An arginine just beyond a short strand marked this site on the target, a bacterial HTH HARE-type domain-containing protein. The binder was a nanobody, numbered sequentially along its chain rather than by an antibody scheme.

Target sequence: MENQQEIILKTLEILLEIQLSSVKKALGKDVSKSNIIRRKSVKRKSMIEYCVQILTGEQGPLHVDKLVNILEERFGRVTDRDPLSSALAKKAKQGLLVRRVSPAMFEILS

Starting nanobody: QVQLVESGGGSVQPGESLRLSCQASGRIPRLDVMAWYRQAPGKQRELVARISYRGFAKYGDSAWGRFTISRDNTRNTVYLQMTSLNVEDTAVYYCNGLVESDVDSDYADEYWGRGTQVTVSS

Here is the predicted structure of the unmutated complex.
Amino acid sequence: MENQQEIILKTLEILLEIQLSSVKKALGKDVSKSNIIRRKSVKRKSMIEYCVQILTGEQGPLHVDKLVNILEERFGRVTDRDPLSSALAKKAKQGLLVRRVSPAMFEILS
Amino acid sequence: QVQLVESGGGSVQPGESLRLSCQASGRIPRLDVMAWYRQAPGKQRELVARISYRGFAKYGDSAWGRFTISRDNTRNTVYLQMTSLNVEDTAVYYCNGLVESDVDSDYADEYWGRGTQVTVSS
Repeated sequence: MENQQEIILKTLEILLEIQLSSVKKALGKDVSKSNIIRRKSVKRKSMIEYCVQILTGEQGPLHVDKLVNILEERFGRVTDRDPLSSALAKKAKQGLLVRRVSPAMFEILS
Repeated sequence: QVQLVESGGGSVQPGESLRLSCQASGRIPRLDVMAWYRQAPGKQRELVARISYRGFAKYGDSAWGRFTISRDNTRNTVYLQMTSLNVEDTAVYYCNGLVESDVDSDYADEYWGRGTQVTVSS
């Protein structure tokens, strides 16, 4: 019963999103006559991809605080220590992209 | 639900100064990067300056040494102090804001103002 209602609601949500996307496309930027349509999503490299780029160019590990500063100062990408450190540690635990050499210290996985 | 509203544009003579302001209104968490762009007639929109939430500024070639970008995070406002203006600075100046997503996301939310006209003529 809950599963059946959830399916119906998900189907309706998809249909409404398709209709909204079509209206937005037809109107260009004027999709919402209110403040909501002033937001536009843009695609670009993730901060993790930039960290991989930074670490690939290094001869050794960097502290996450240095990565936060380089991301913001050099690439204009703003994050905080805790979200970035947590994401890098997760990648390192999975054996992906980077290695954690000590607390808050990361290097490229070779 | 976010509006960027520019103010401070107008007409000035060469050599004079002008200060642009842009205030964000509506419900937004944090504008991680704010910027000024400009577009002169017949030209492409170009970056004038950008400033990160923590105050790291970068300047486009046309602004180097003459313009200063700053921001007041408590008022969600970015400023552009323009000095030594010349006729080539005549353009519509646009406020821009970016809100970062998660660190492993490949997108961000971008906001644009409607622009304010700056005219430099004798």

That arginine, target R44, formed a salt bridge with binder E100. The binder's CDR3 loop paired backbone to backbone with target K40, V42 and R44, while CDR2 lay against target E72 and E73. All structures and binding effects here were a prediction model's estimates, and none was measured. Each mutant carried substitutions in the template, the best binder so far.

## Mutant 1

R30K, E100K and Y111L together ranked worse than the starting design. Binder E100 had bridged target R44 and R77; lysine paired with target D80 instead, and the pose shifted. Binder K30 lost the arginine's bridge to D80, while L111 still touched target R39. Reversing a charge beside two arginines was a plausible cost.

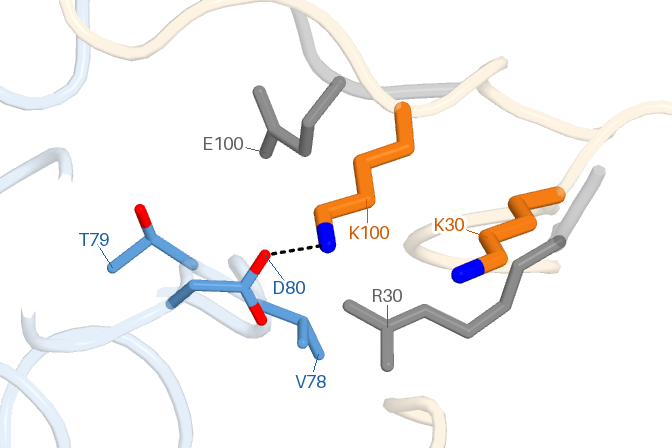
E100K and R30K near target V78, T79 and D80, with old side chains gray, new ones orange and target residues blue. Throughout, dashed lines are the polar contacts of just the one model drawn; the text counts only contacts that most of the models share.

## Mutant 2

V33I, D106P and A108V left the ranking about level. Binder I33 rested on target V78 and V108 on target R44, but P106 gave up a salt bridge to target K43. Backbone pairing survived at 106 and 108. Gains and losses may have cancelled, and the template stayed.

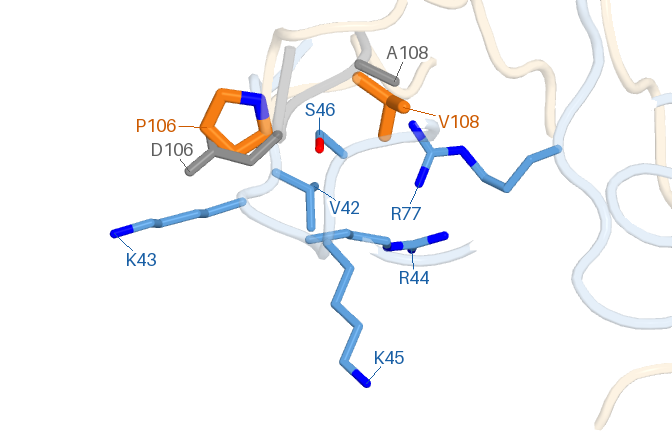
D106P and A108V beside target V42, K43 and R44.

## Mutant 3

The mutant with D32G, L98F and S105G underperformed in silico. Glycine at 32 lost most of the contact with target V78, while binder positions 98 and 105 still only grazed the target. Two new glycines may also have loosened the loops.

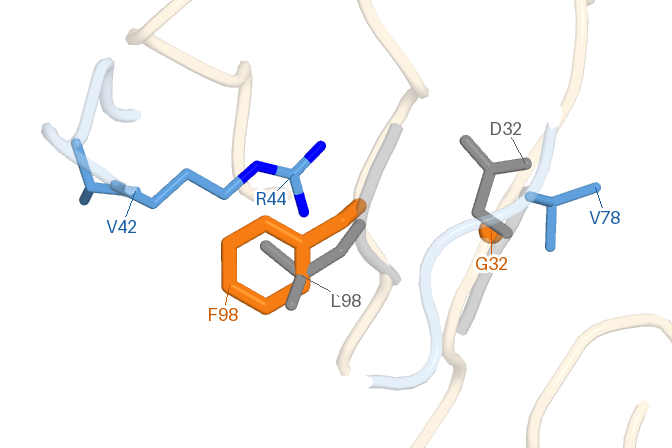
L98F and D32G with target V42, R44 and V78.

## Mutant 4

E100D with Y107L was expected to be a weaker binder. The shorter aspartate kept both salt bridges but no longer reached target V78, suggesting that length mattered alongside charge. Binder L107 gained contacts with target K43 and R44, apparently too little to compensate.

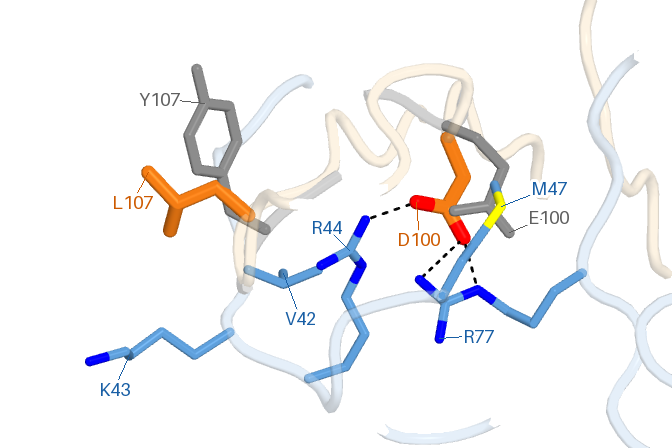
E100D and Y107L near target K43, R44, M47 and R77.

## Mutant 5

S101L and D109I outperformed the template in silico. Isoleucine at 109 replaced a salt bridge to target R39 and a hydrogen bond to target S41 with packing against both; an arginine's long stem can support a nonpolar neighbour. Binder L101 had no consistent partner, and D106 now sat near the like-charged target E49. This mutant became the template.

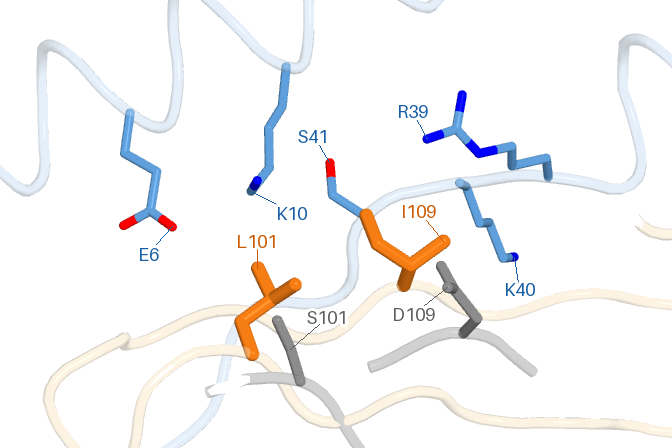
D109I and S101L with target K10, R39, K40 and S41.

## Mutant 6

D104E plus D106R ranked better, and both were carried forward. The longer glutamate at 104 reached target K91 to form a salt bridge. Arginine at 106 turned the likely repulsion from target E49 into another bridge, while keeping its backbone bond to target R44. Either charge match could have explained the gain.

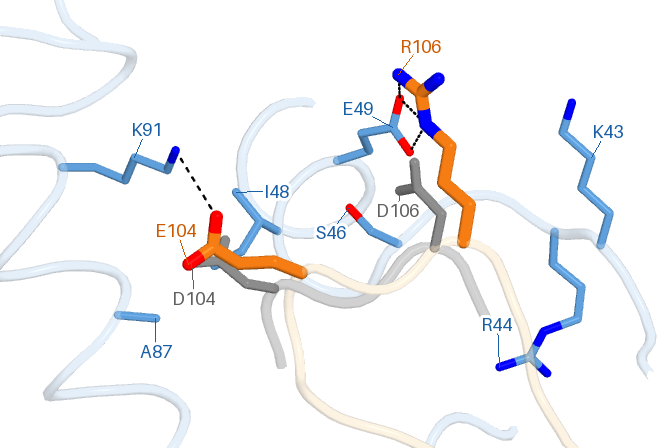
D106R and D104E near target R44, E49 and K91.

## Mutant 7

Combining R54K with V103I gave a worse rank. Binder R54 had hydrogen-bonded to target N69 and E72 and formed a salt bridge with E72. Lysine, with fewer hydrogen-bond donors, lost these links and bonded to the backbone of target T79. Binder I103 kept valine's contacts and added target A87, making position 54 the likelier cause.

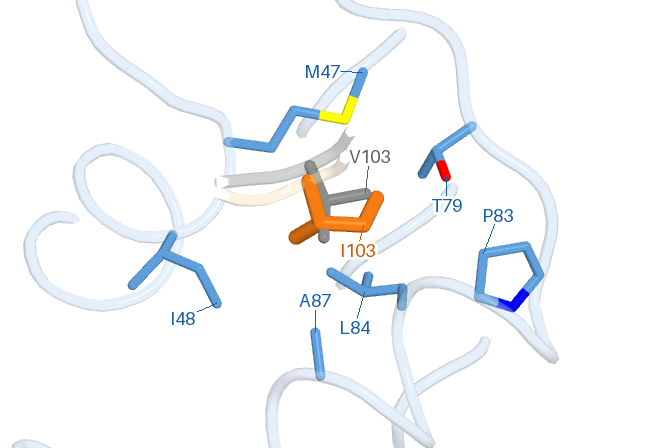
V103I among target M47, I48, P83, L84 and A87.

## Mutant 8

D32Y and L101N underperformed by a wide margin in silico. Tyrosine touched target V78, as aspartate had. Polar N101 lost the leucine's contact with target T11, seen in this comparison, and binder E100 slipped off the side chains of target R77 and V78. Lost packing may have contributed, though it hardly explained so large a drop.

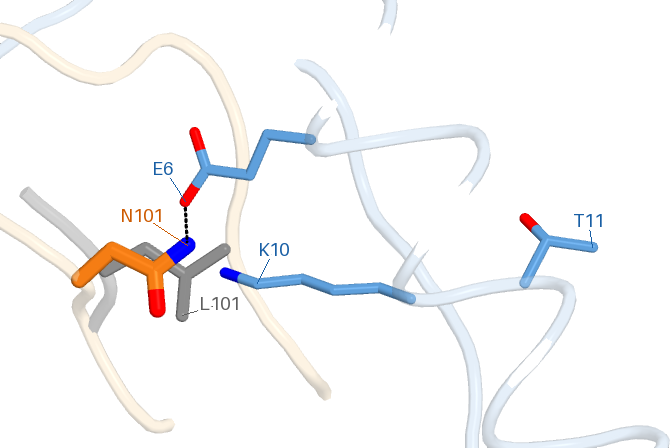
L101N near target E6, K10 and T11.

## Mutant 9

With S52Y, R54Y and Y107W, the design was expected to bind more weakly. Binder Y52 spread over target G76 and V78, Y54 hydrogen-bonded to target D80, and W107 covered more of the strand. However, the polar links from 52 and 54 to target E72 vanished, and aromatic bulk seemed a poor replacement.

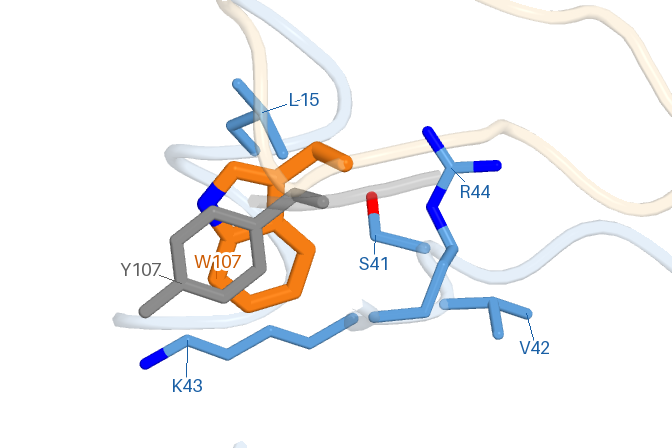
Y107W along target S41, V42, K43 and R44.

## Mutant 10

D32S, L98E and A108V ranked better and formed the new template. Leucine at 98 had merely brushed target R44; glutamate took over the salt bridge to it from binder E100. Valine at 108 leaned on the same arginine, and serine at 32 kept contact with target V78. A108V had also appeared in the level mutant 2, so its own contribution remained unclear.

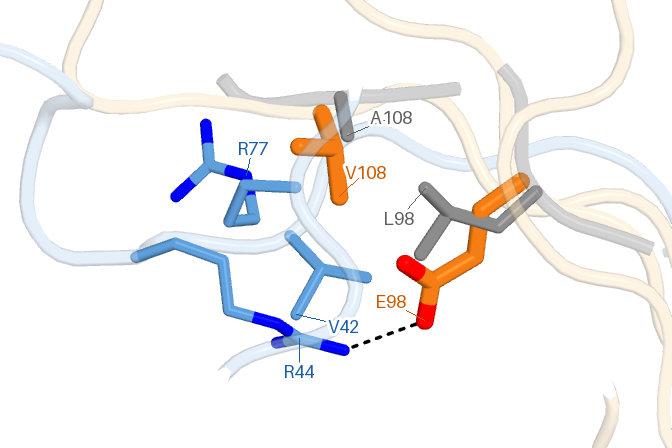
A108V and L98E around target V42, R44 and R77.

## Mutant 11

R54L with E104M ranked far worse. Leucine kept the backbone bond and packing at target E72 but lost the salt bridge and the bond to target N69. Methionine lay against target I48 and K91 without pairing with the lysine's charge. Losing two bridges at once probably drove the fall.

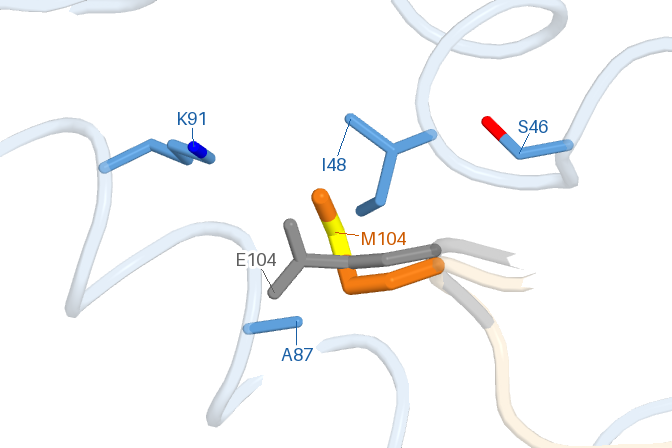
E104M beside target I48, A87 and K91.

## Mutant 12

R27K and F56Y made no clear difference in silico and were not kept. Binder position 27 went from glancing contacts to no steady ones. Tyrosine at 56 preserved the packing on target E72 and E73 and added a hydrogen bond to target N69, which perhaps only replaced one to water.

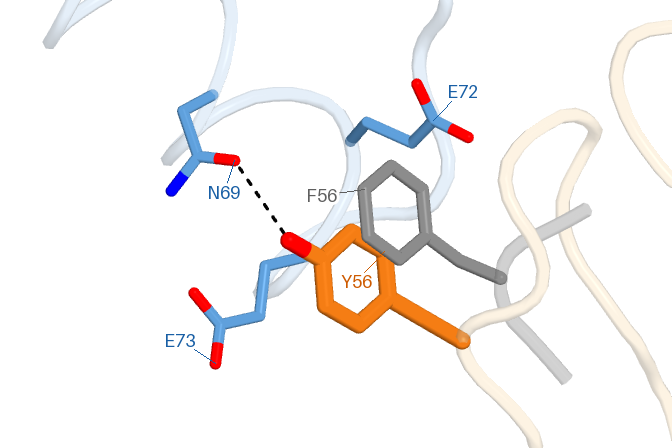
F56Y with target N69, E72 and E73.

## Mutant 13

A weaker binder was expected from R50N and F56I. Asparagine lost the arginine's faint contact with target F75 and G76. Isoleucine still touched target E72 and E73, but binder Y53 lost its backbone bond to E72. The flat ring at 56 may have seated CDR2 better.

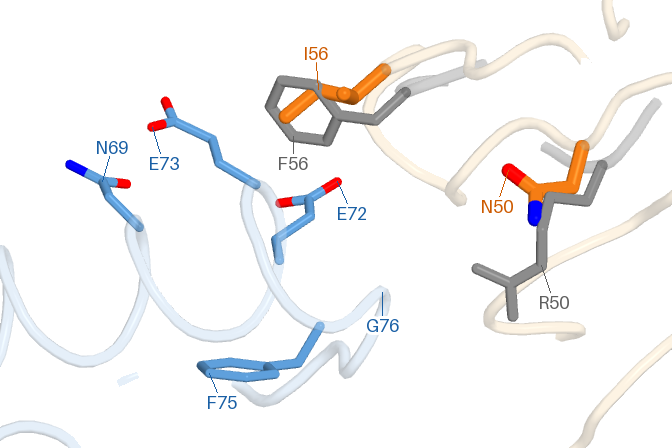
F56I and R50N near target E72, E73, F75 and G76.

## Mutant 14

R30S, R54F and L101I underperformed heavily in silico. Serine removed the salt bridge to target D80, and phenylalanine kept none of the contacts of binder R54. Position 101 moved from target L15 to K10 and I14. Stripping both arginines from this acidic patch was the likeliest explanation.

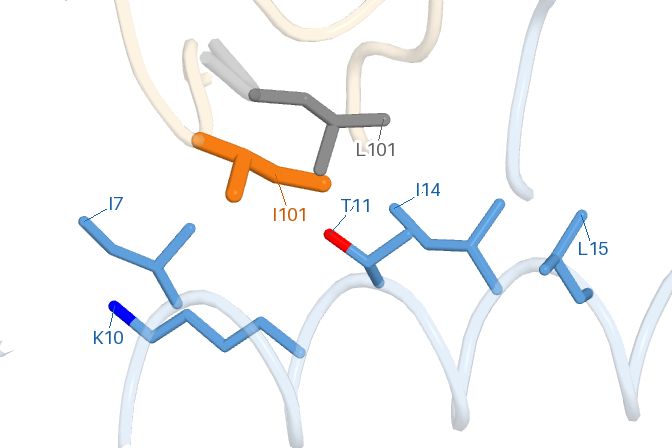
L101I near target K10, T11, I14 and L15.

## Mutant 15

The pair V103K and Y107F was expected to be a much weaker binder. Lysine kept the backbone bonds and added a hydrogen bond to target T79, but placed a charge among nonpolar target M47, I48, P83 and L84. Shedding water there was probably costly. Binder F107 still rested on target K43 and added S41.

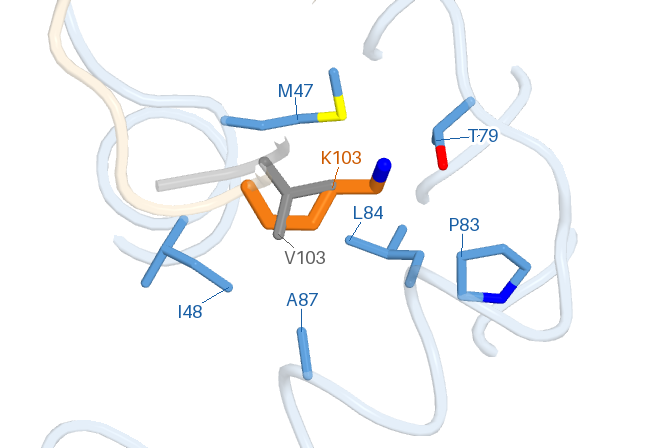
V103K among target M47, I48, T79, P83 and L84.

## Mutant 16

R27P together with I109A ranked worse. Proline removed only marginal contacts. In this template, binder I109 had nestled against target L15, I18, R39 and S41, and alanine was too short to do so, which probably accounted for the decline.

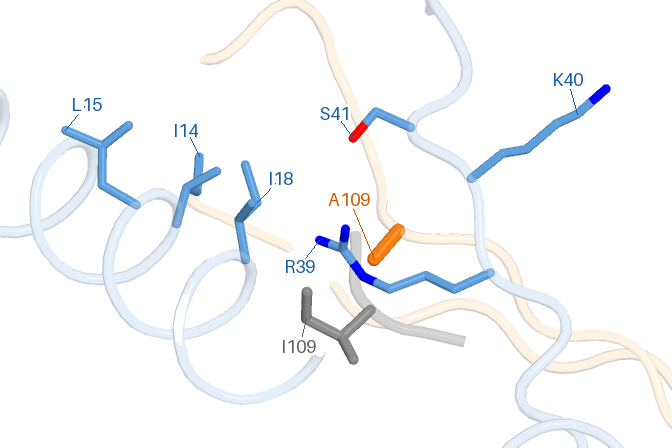
I109A near target L15, I18, R39 and S41.

## What the predictions favored

Mutant 10 was the best design overall. Carrying D32S, L98E, S101L, D104E, D106R, A108V and D109I, it ranked far better than the start, with a confidently predicted interface.

Final nanobody: QVQLVESGGGSVQPGESLRLSCQASGRIPRLSVMAWYRQAPGKQRELVARISYRGFAKYGDSAWGRFTISRDNTRNTVYLQMTSLNVEDTAVYYCNGEVELDVESRYVIEYWGRGTQVTVSS

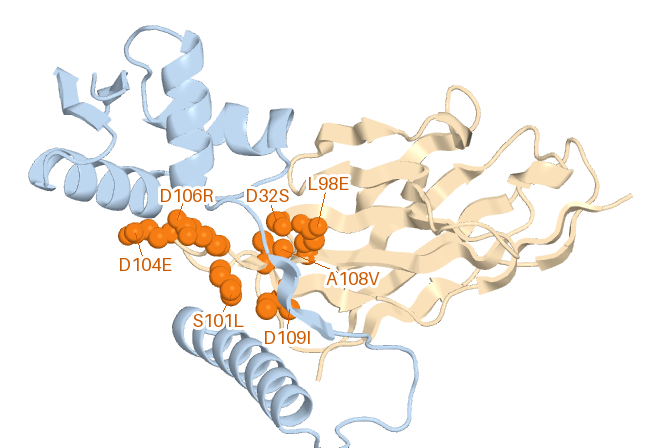
The final complex, with the target pale blue, the binder pale orange and side chains that differ from the start as orange spheres.

No substitution was tested alone, so each preference was an inference. The predictions favored a CDR3 paired along the target's strand, with side chains matched to local charge: glutamates at binder 98, 100 and 104 for target R44, R77 and K91, and arginine at 106 for target E49. Nonpolar patches suited valine at binder 103, isoleucine at 109 and probably leucine at 101.

On the acidic side, they favored arginines at binder 30 and 54 for target D80 and E72, with serine at 52 and an aromatic ring at 56. The changes to avoid were replacing binder R54, shortening or reversing the charge of E100, burying a charge at 103 and shrinking I109.